Engineer: The target is the DUF35 domain-containing protein from Candidatus Bathyarchaeota archaeon.
Target sequence: MSEYLVSKFWEGVNNEELNGCECTSCGKLMLPARIICPSCGSRDLTDKGYKGTGTVKTKTKIHVPLPRFQSISPHGVGIIDLDEGVSISGLLLDDPEIGDRVKAVYLEDGEKKLLAFKPT
Starting binder sequence: PSEFDRFHMETIEFFLKNYPGRPEAVDKLDNFHDMLKQIFGDELSDEQLIQIHRSVAMNMIKKINQ

In silico complex, binder last:
């Protein structure tokens, strides 16, 4: 993933947005955004914002001390299948189970934000 | 490349060899690798990052093999 596209994704997260793109040629959804559709090779991509609601696909606990996250105490990290049909990784709050409904929340991290998910 | 990056590449090679019908798993692992580096790259050792990454990869393998 290019450094520019990574920085644009995290700039979106800092504004509490999940920004990717959609291929207008084949309908492939992408998060974060790409410059070429990995499914059909088209460059005809349009911006797409994602709602941030979805289902926990996989998770694991964080077993190491995380001083930076003391006040929020995330239980883990995982991969979320968003309702629109694309997946994204993030921190997990309140220990959701695989299959649980979750919603994106945006955690303060100095001057930036981090992407997390909590049970709905 | 870091030790974590090499572990990730080996994990991707494993998935491509053993689960060629599951390209979405590779995409999810690539995103997860990038997320771990962005969130934890300055705080966790390569060994700690590898342990987290391995745990998610193993969970995906378990799900695939159900």

Analyst: Every structure and every binding effect discussed here is the output of a structure prediction model, not a laboratory measurement.

Engineer: The first variant is I39A/L44F, made on the starting design. I39 is in helix 2 of the binder and L44 is in the loop after it. What do they touch, and what happens?

Analyst: I39 lies against the target's W10, L91 and L114, and its backbone hydrogen-bonds to the target's R68. L44 rests on the target's V64. Predicted affinity falls by a large margin, so the starting design remains the working design. The model no longer settles on a reliable placement, so there are no new contacts to interpret. Alanine's smaller side chain may give up too much hydrophobic contact, but the pair can't be separated.

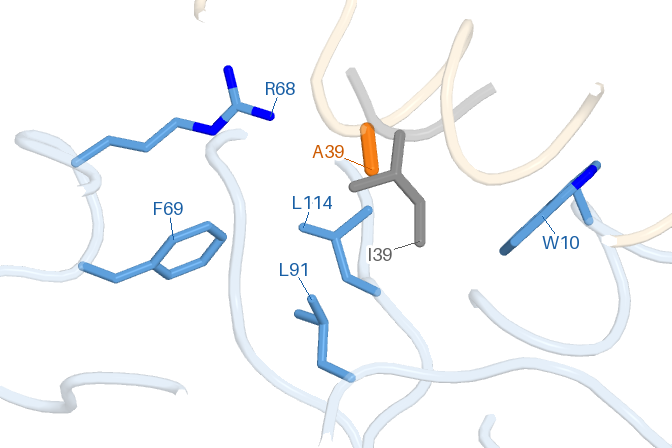
Close-up of I39A, with the old side chain in gray, the new one in orange and the target's W10, R68, F69, L91 and L114 in blue. Each close-up shows one of several predicted models, with close polar atoms joined by dashes; the text follows the consensus of the predictions, so the two can differ.

Engineer: Next is a single substitution in helix 2, N31M.

Analyst: The binder's N31 side chain hydrogen-bonds to the target's S89, both to its backbone and to its side chain, and also touches I88. This variant is strongly disfavored by the calculation and is set aside. M31 reaches the target's F9 and P32 instead, and both hydrogen bonds to S89 disappear. The binder's K28 also loses its salt bridge with the target's D81. A likely reason is that methionine's nonpolar side chain cannot replace asparagine's hydrogen bonds.

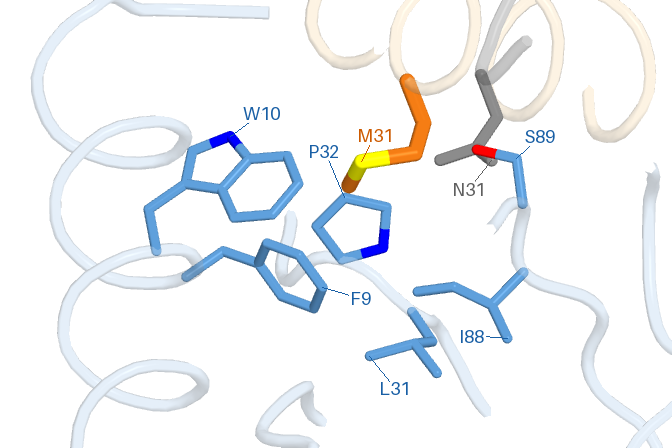
Close-up of N31M, with the target's F9, W10, L31, P32, I88 and S89.

Engineer: The next variant is Q38Y/K63Q, with one substitution in helix 2 and one in helix 3.

Analyst: Q38 touches the target's V6 and W10. K63 makes only slight contact with the target's K57, another positively charged residue. The double variant is a much better predicted binder, and both substitutions enter the working design. Y38 now sits against the target's W10 and L114, while the side chain of Q63 hydrogen-bonds to the backbone of K57. An aromatic ring plausibly suits the first site, and a neutral polar group the second, but the two changes arrive together and their shares are unknown.

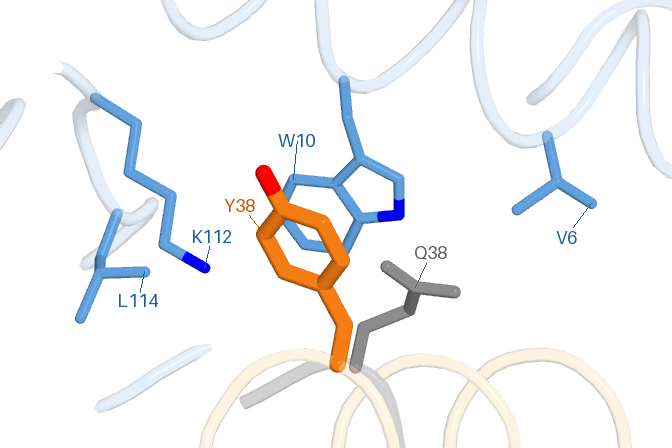
Close-up of Q38Y, with the target's V6, W10, K112 and L114.

Engineer: Back to position 39, now with I39V on the updated design.

Analyst: In this design, I39 touches the target's F69, L91 and L114, and its backbone hydrogen bond to R68 is in place. Predicted affinity rises, and V39 is carried forward. The valine keeps the backbone bond but makes clear side-chain contact only with L114. The listed contacts therefore shrink while the prediction improves, and they don't explain the gain.

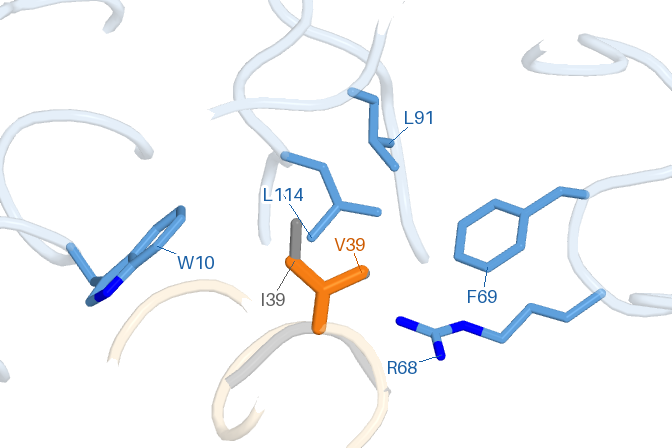
Close-up of I39V, with the target's W10, R68, F69, L91 and L114.

Engineer: Now Q63W, in helix 3.

Analyst: The side chain of Q63 holds a hydrogen bond to the backbone of the target's K57 and lies against that residue. With tryptophan there, predicted affinity decreases sharply, so Q63 stays. W63 still rests on K57, but the hydrogen bond is gone. Elsewhere the binder's K28 gains a hydrogen bond to the target's S87, and V56 reaches I79. These gains evidently don't compensate in the model. The lost polar link is a reasonable suspect.

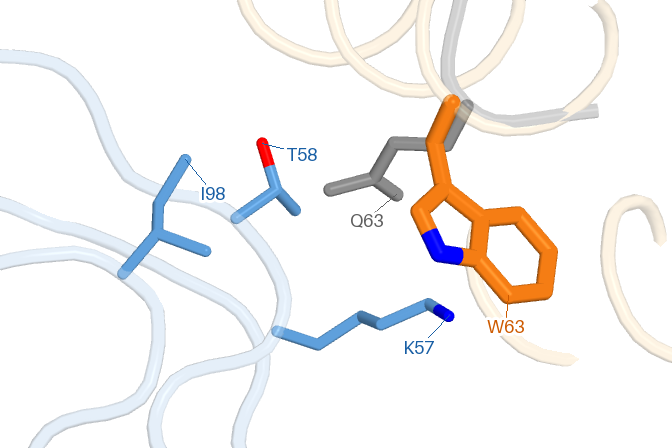
Close-up of Q63W, with the target's K57, T58 and I98.

Engineer: Q48G is also in helix 3.

Analyst: Q48 makes only marginal contact with the target's V64. Predicted affinity is essentially unchanged, and the working design keeps Q48. G48 has no lasting contact with the target, while the neighboring binder residues adjust: F40 meets the target's H75, and E43 and L44 both meet L66. Probably the glutamine contributes little at this site, so little is lost with it.

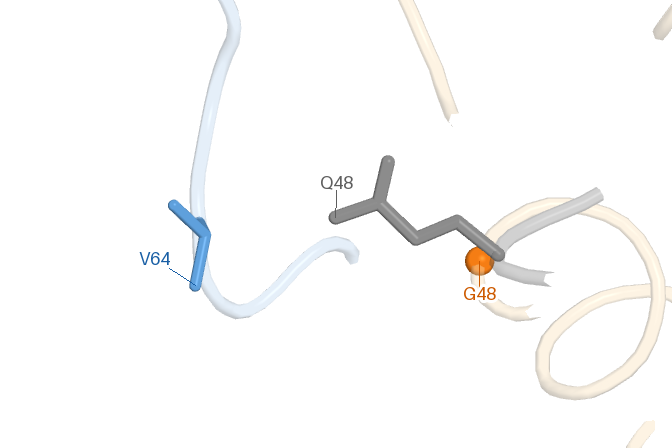
Close-up of Q48G, with the target's V64.

Engineer: F32E/E43L changes one residue in helix 2 and one in the loop.

Analyst: F32 covers the target's V77, G78, I79 and S89, and its backbone hydrogen-bonds to S89. E43 forms a salt bridge with the target's R68. The double variant is a far poorer predicted binder and is not kept. The model gives no dependable placement for it, so new contacts can't be described. A charged glutamate is probably unwelcome beside V77 and I79, and leucine cannot form the salt bridge to R68. Which loss matters more is not resolved.

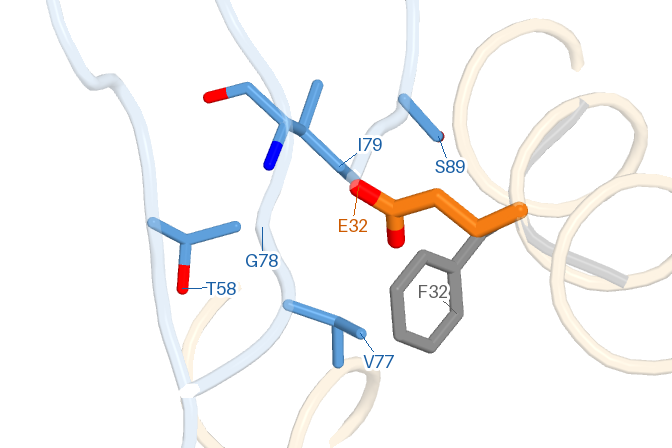
Close-up of F32E, with the variant laid onto the earlier design's pose and the target's T58, V77, G78, I79 and S89.

Engineer: N31L/S55T pairs helix 2 with helix 3.

Analyst: N31 has its two hydrogen bonds to the target's S89, and S55 hydrogen-bonds to the target's T60. The calculation heavily disfavors this pair, and the working design stands. The whole binder shifts on the target. L31 now contacts M1, V6, F9, W10 and P32, T55 only grazes T60, and the binder's K28 loses its salt bridge with D81. Leucine may be drawn to that hydrophobic group at the expense of the original placement, though this variant alone can't assign the blame.

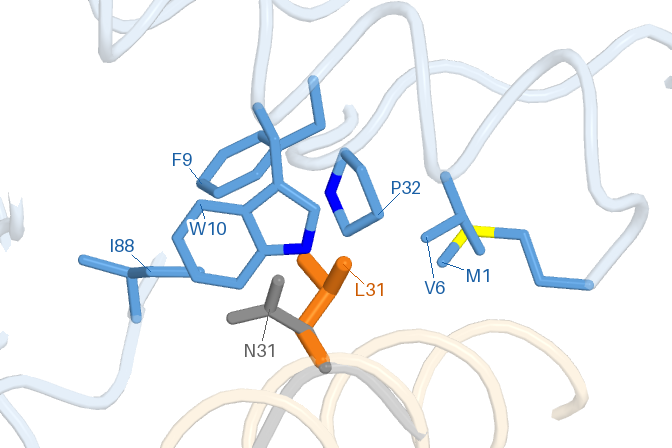
Close-up of N31L, with the old binder laid onto the new pose and the target's M1, V6, F9, W10, P32 and I88.

Engineer: What about F32L/Q63M?

Analyst: F32 spans the target's V77, G78, I79 and S89, and Q63 has its hydrogen bond to the backbone of K57. Together, the substitutions bring a large drop in predicted affinity, and neither is adopted. L32 keeps only the S89 contact, and M63 touches K57 without the hydrogen bond. The binder's L36 and I52 now reach V77, and V39 reaches L91, yet the prediction remains poor. Leucine lacks phenylalanine's broad aromatic ring, which may matter here, but the M63 change is mixed in.

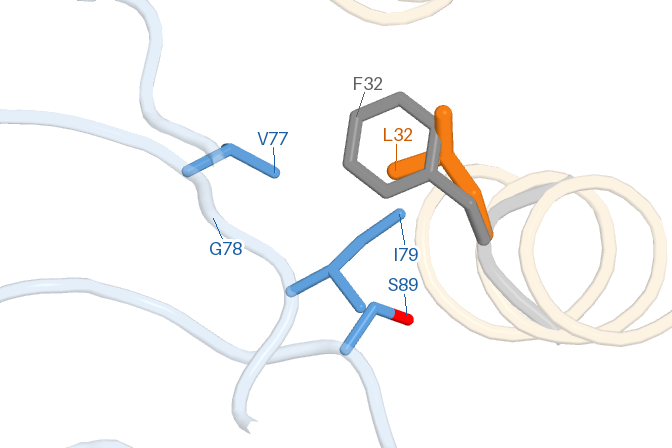
Close-up of F32L, with the target's V77, G78, I79 and S89.

Engineer: L36A/E43Y combines a helix 2 position with the loop.

Analyst: L36 has only a light contact with the target's V77, whereas E43 has the salt bridge with R68. This is a much poorer predicted binder, so both original residues stay. A36 has no stable contact with the target. Y43 still touches R68 and hydrogen-bonds to it, but without a negative charge it cannot form a salt bridge. The binder's F32 also loses G78 and I79, and F40 loses F69. The lost charge pairing may contribute, although L36A is not excluded as a cause.

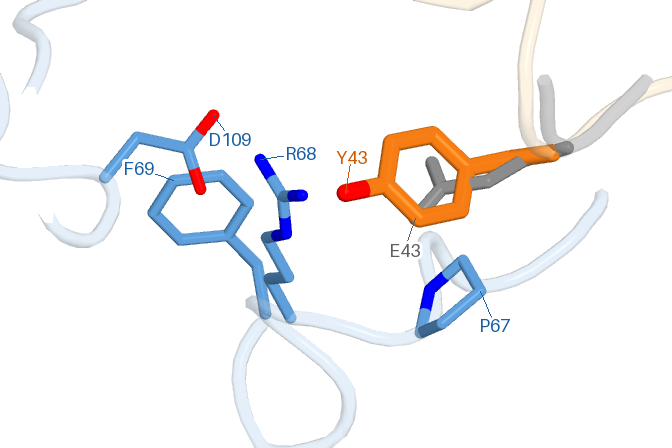
Close-up of E43Y, with the target's P67, R68, F69 and D109.

Engineer: Now N31L by itself, without the change at S55.

Analyst: The residue replaced is again the asparagine with two hydrogen bonds to the target's S89. Predicted affinity falls steeply, and N31 is retained. The binder shifts here too: L31 contacts the target's V6, F9, W10 and P32, and K28 gives up D81 to form a salt bridge with E24 inside the binder. So N31L is enough for a large predicted loss on its own, probably because a nonpolar side chain abandons S89. What S55T does remains unknown.

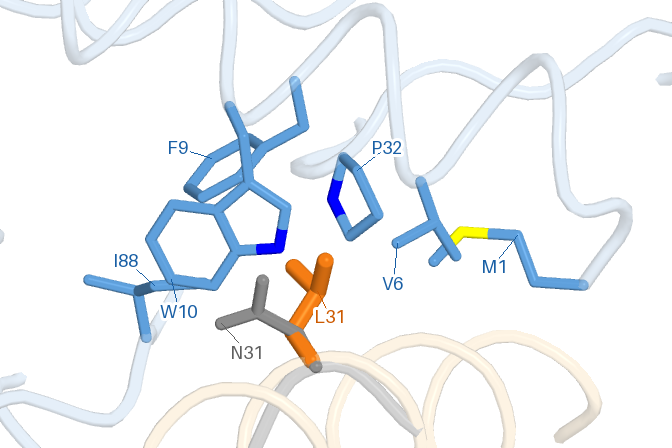
Close-up of N31L alone, with the old binder laid onto the new pose and the target's M1, V6, F9, W10, P32 and I88.

Engineer: And N31V, a smaller hydrophobic residue at the same position?

Analyst: The same two hydrogen bonds to S89 are at stake. The variant is disfavored by the calculation, though less severely than N31L, and it is not carried forward. V31 touches only the target's P32. Both N31 bonds to S89 are lost, along with the one from the backbone of the binder's F32. Valine, like leucine and methionine, has no polar group to offer S89, which fits all three results.

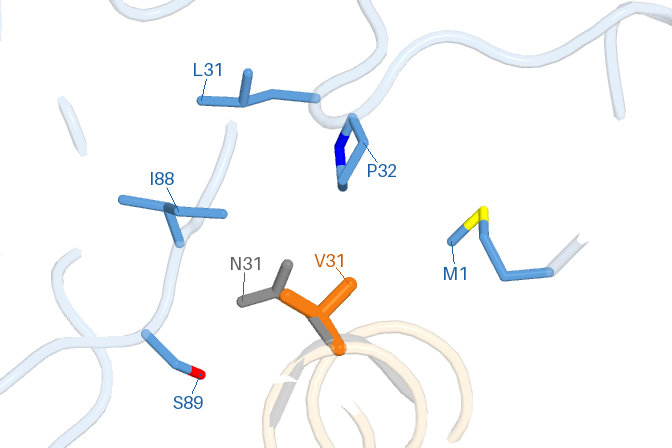
Close-up of N31V, with the target's M1, L31, P32, I88 and S89.

Engineer: E43Y returns in E43Y/M60V, this time with a helix 3 partner.

Analyst: E43 pairs with the target's R68, and M60 makes a faint contact with I79. Predicted affinity decreases greatly, leaving the working design unchanged. Y43 now lies against the target's L66 and P67 and no longer engages R68, while V60 merely brushes T58. Loss of the opposite-charge pair is again a plausible factor. Still, E43Y has appeared only alongside other substitutions, so its own effect is not isolated.

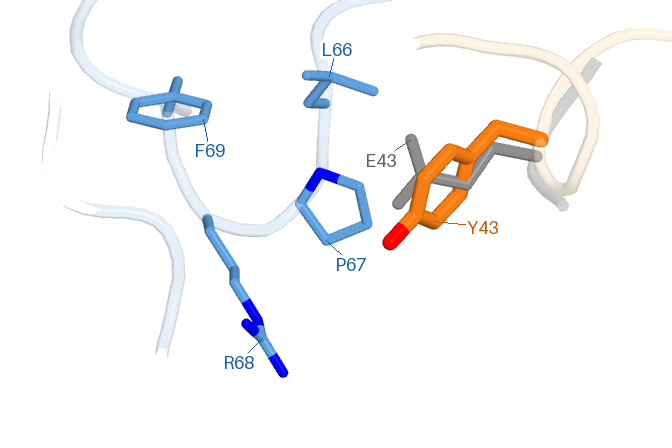
Close-up of E43Y, with the target's L66, P67, R68 and F69.

Engineer: F32Y/V39T puts a hydroxyl group at two helix 2 positions.

Analyst: F32 covers the target's V77, G78, I79 and S89 and has a backbone hydrogen bond to S89. V39 touches L114 and has its own backbone bond to R68. The pair is a far poorer predicted binder, and both residues revert. Y32 keeps V77, I79 and S89 but loses G78 and the backbone bond. T39 keeps its bond to R68 and touches L91 and L114. Added polarity near hydrophobic target residues may be costly, but the model doesn't show which position is responsible.

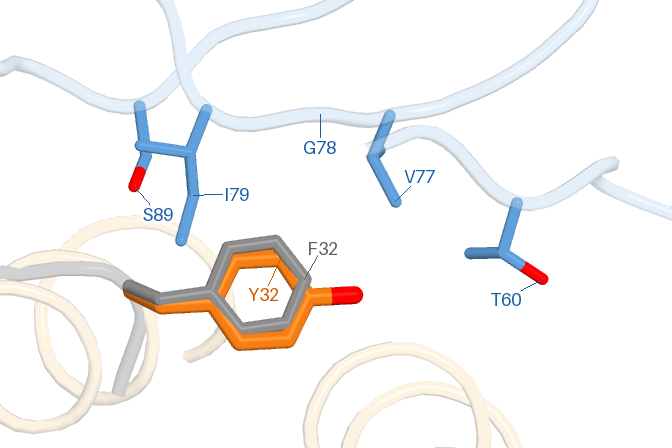
Close-up of F32Y, with the target's T60, V77, G78, I79 and S89.

Engineer: K28Y/V56Y places a tyrosine in helix 2 and another in helix 3.

Analyst: K28 forms a salt bridge with the target's D81 and touches I79 and S87, despite lying near the like-charged K57. V56 rests on the target's T60. The calculation strongly disfavors the pair, and it is dropped. Y28 contacts and hydrogen-bonds to S87, while Y56 touches I79 and hydrogen-bonds to S89. However, the D81 salt bridge is gone, and the binder's F32 loses G78, I79 and its backbone bond to S89. Tyrosine cannot supply lysine's positive charge, a likely part of the problem.

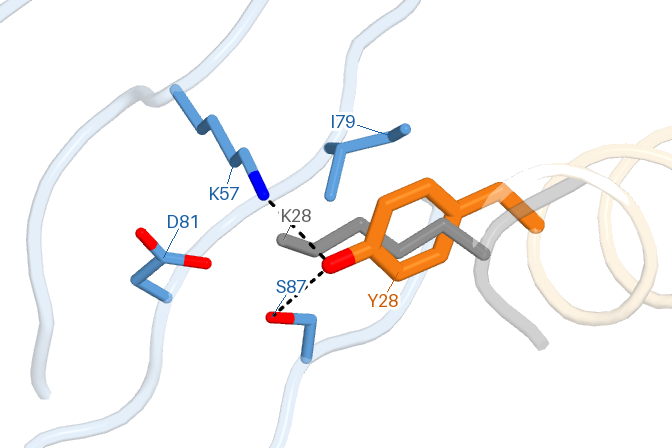
Close-up of K28Y, with the target's K57, I79, D81 and S87.

Engineer: Then V56W alone, in helix 3.

Analyst: The starting contact is the same one, V56 against the target's T60. Predicted affinity drops substantially, and V56 stays in place. The model offers no trustworthy placement, so W56 has no contacts to report. The much larger side chain may simply not fit, but that is an inference from size alone.

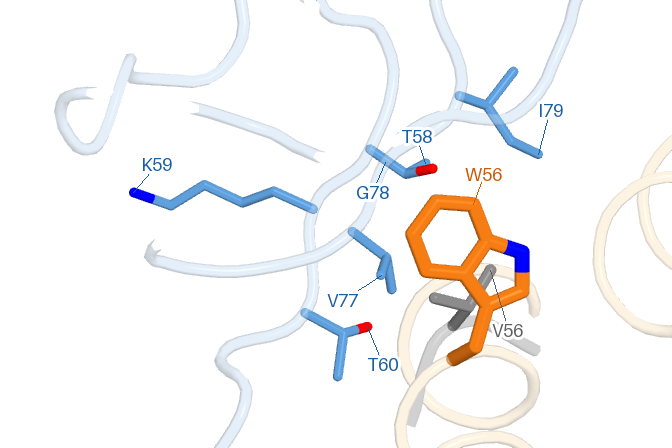
Close-up of V56W, with the target's T58, K59, T60, V77, G78 and I79.

Engineer: And V56I, at the same position?

Analyst: V56 again starts with its single contact at T60. This variant is favored by the calculation, and I56 joins the working design. The isoleucine touches the target's T58, K59 and T60. Its slightly larger aliphatic side chain probably gains contact without the bulk of tryptophan.

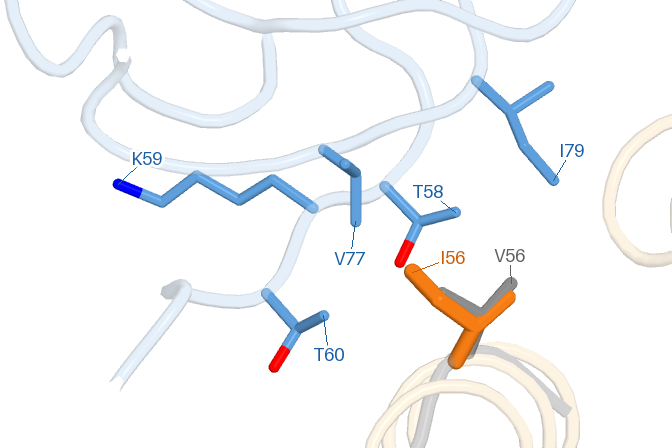
Close-up of V56I, with the target's T58, K59, T60, V77 and I79.

Engineer: Where does that leave the sequence?

Analyst: The overall best is the last working design, with Q38Y, I39V, V56I and K63Q. It is a far better predicted binder than the starting design.
Final binder sequence: PSEFDRFHMETIEFFLKNYPGRPEAVDKLDNFHDMLKYVFGDELSDEQLIQIHRSIAMNMIKQINQ

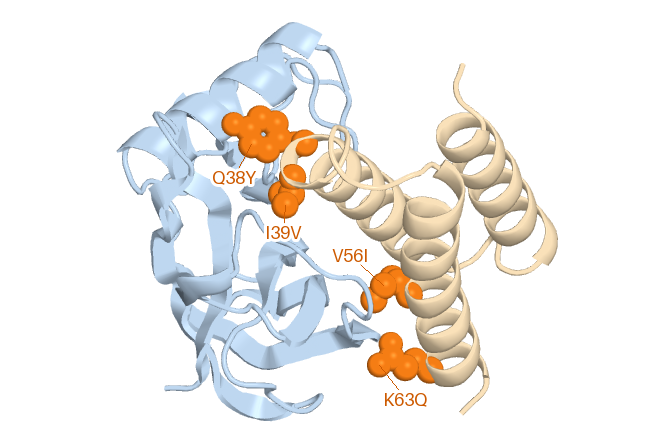
The whole final complex, with the target in pale blue, the binder in pale orange and the side chains that differ from the start as orange spheres.

Engineer: What does this target want from a binder?

Analyst: The predictions favor a helix 2 that alternates hydrophobic and polar contacts. Position 31 gives the clearest lesson: it needs asparagine's hydrogen bonds to the target's S89, and methionine, leucine and valine each do worse alone. Position 32 appears to want phenylalanine over V77 and I79. Glutamate, leucine and tyrosine all fail there, though always with a second substitution present.

Position 39 favors valine over isoleucine, for reasons the contacts don't reveal; alanine and threonine appear only in losing pairs. Tyrosine at 38 suits W10 and L114, but its gain is shared with glutamine at 63. At 63, tryptophan alone is strongly disfavored, which supports keeping a side chain that can hydrogen-bond to K57's backbone.

Charge matters at the edges. Lysine at 28 faces D81 and glutamate at 43 faces R68, and the predictions favor keeping both, although their replacements were only tested in pairs. At 56, a medium-sized aliphatic side chain is best: isoleucine beats valine, while tryptophan is far worse. Position 48 tolerates glycine, so it offers little leverage.

The things to avoid are nonpolar residues opposite S89, excess bulk at 56, and giving up charge pairs or the K57 hydrogen bond merely to add hydrophobic surface.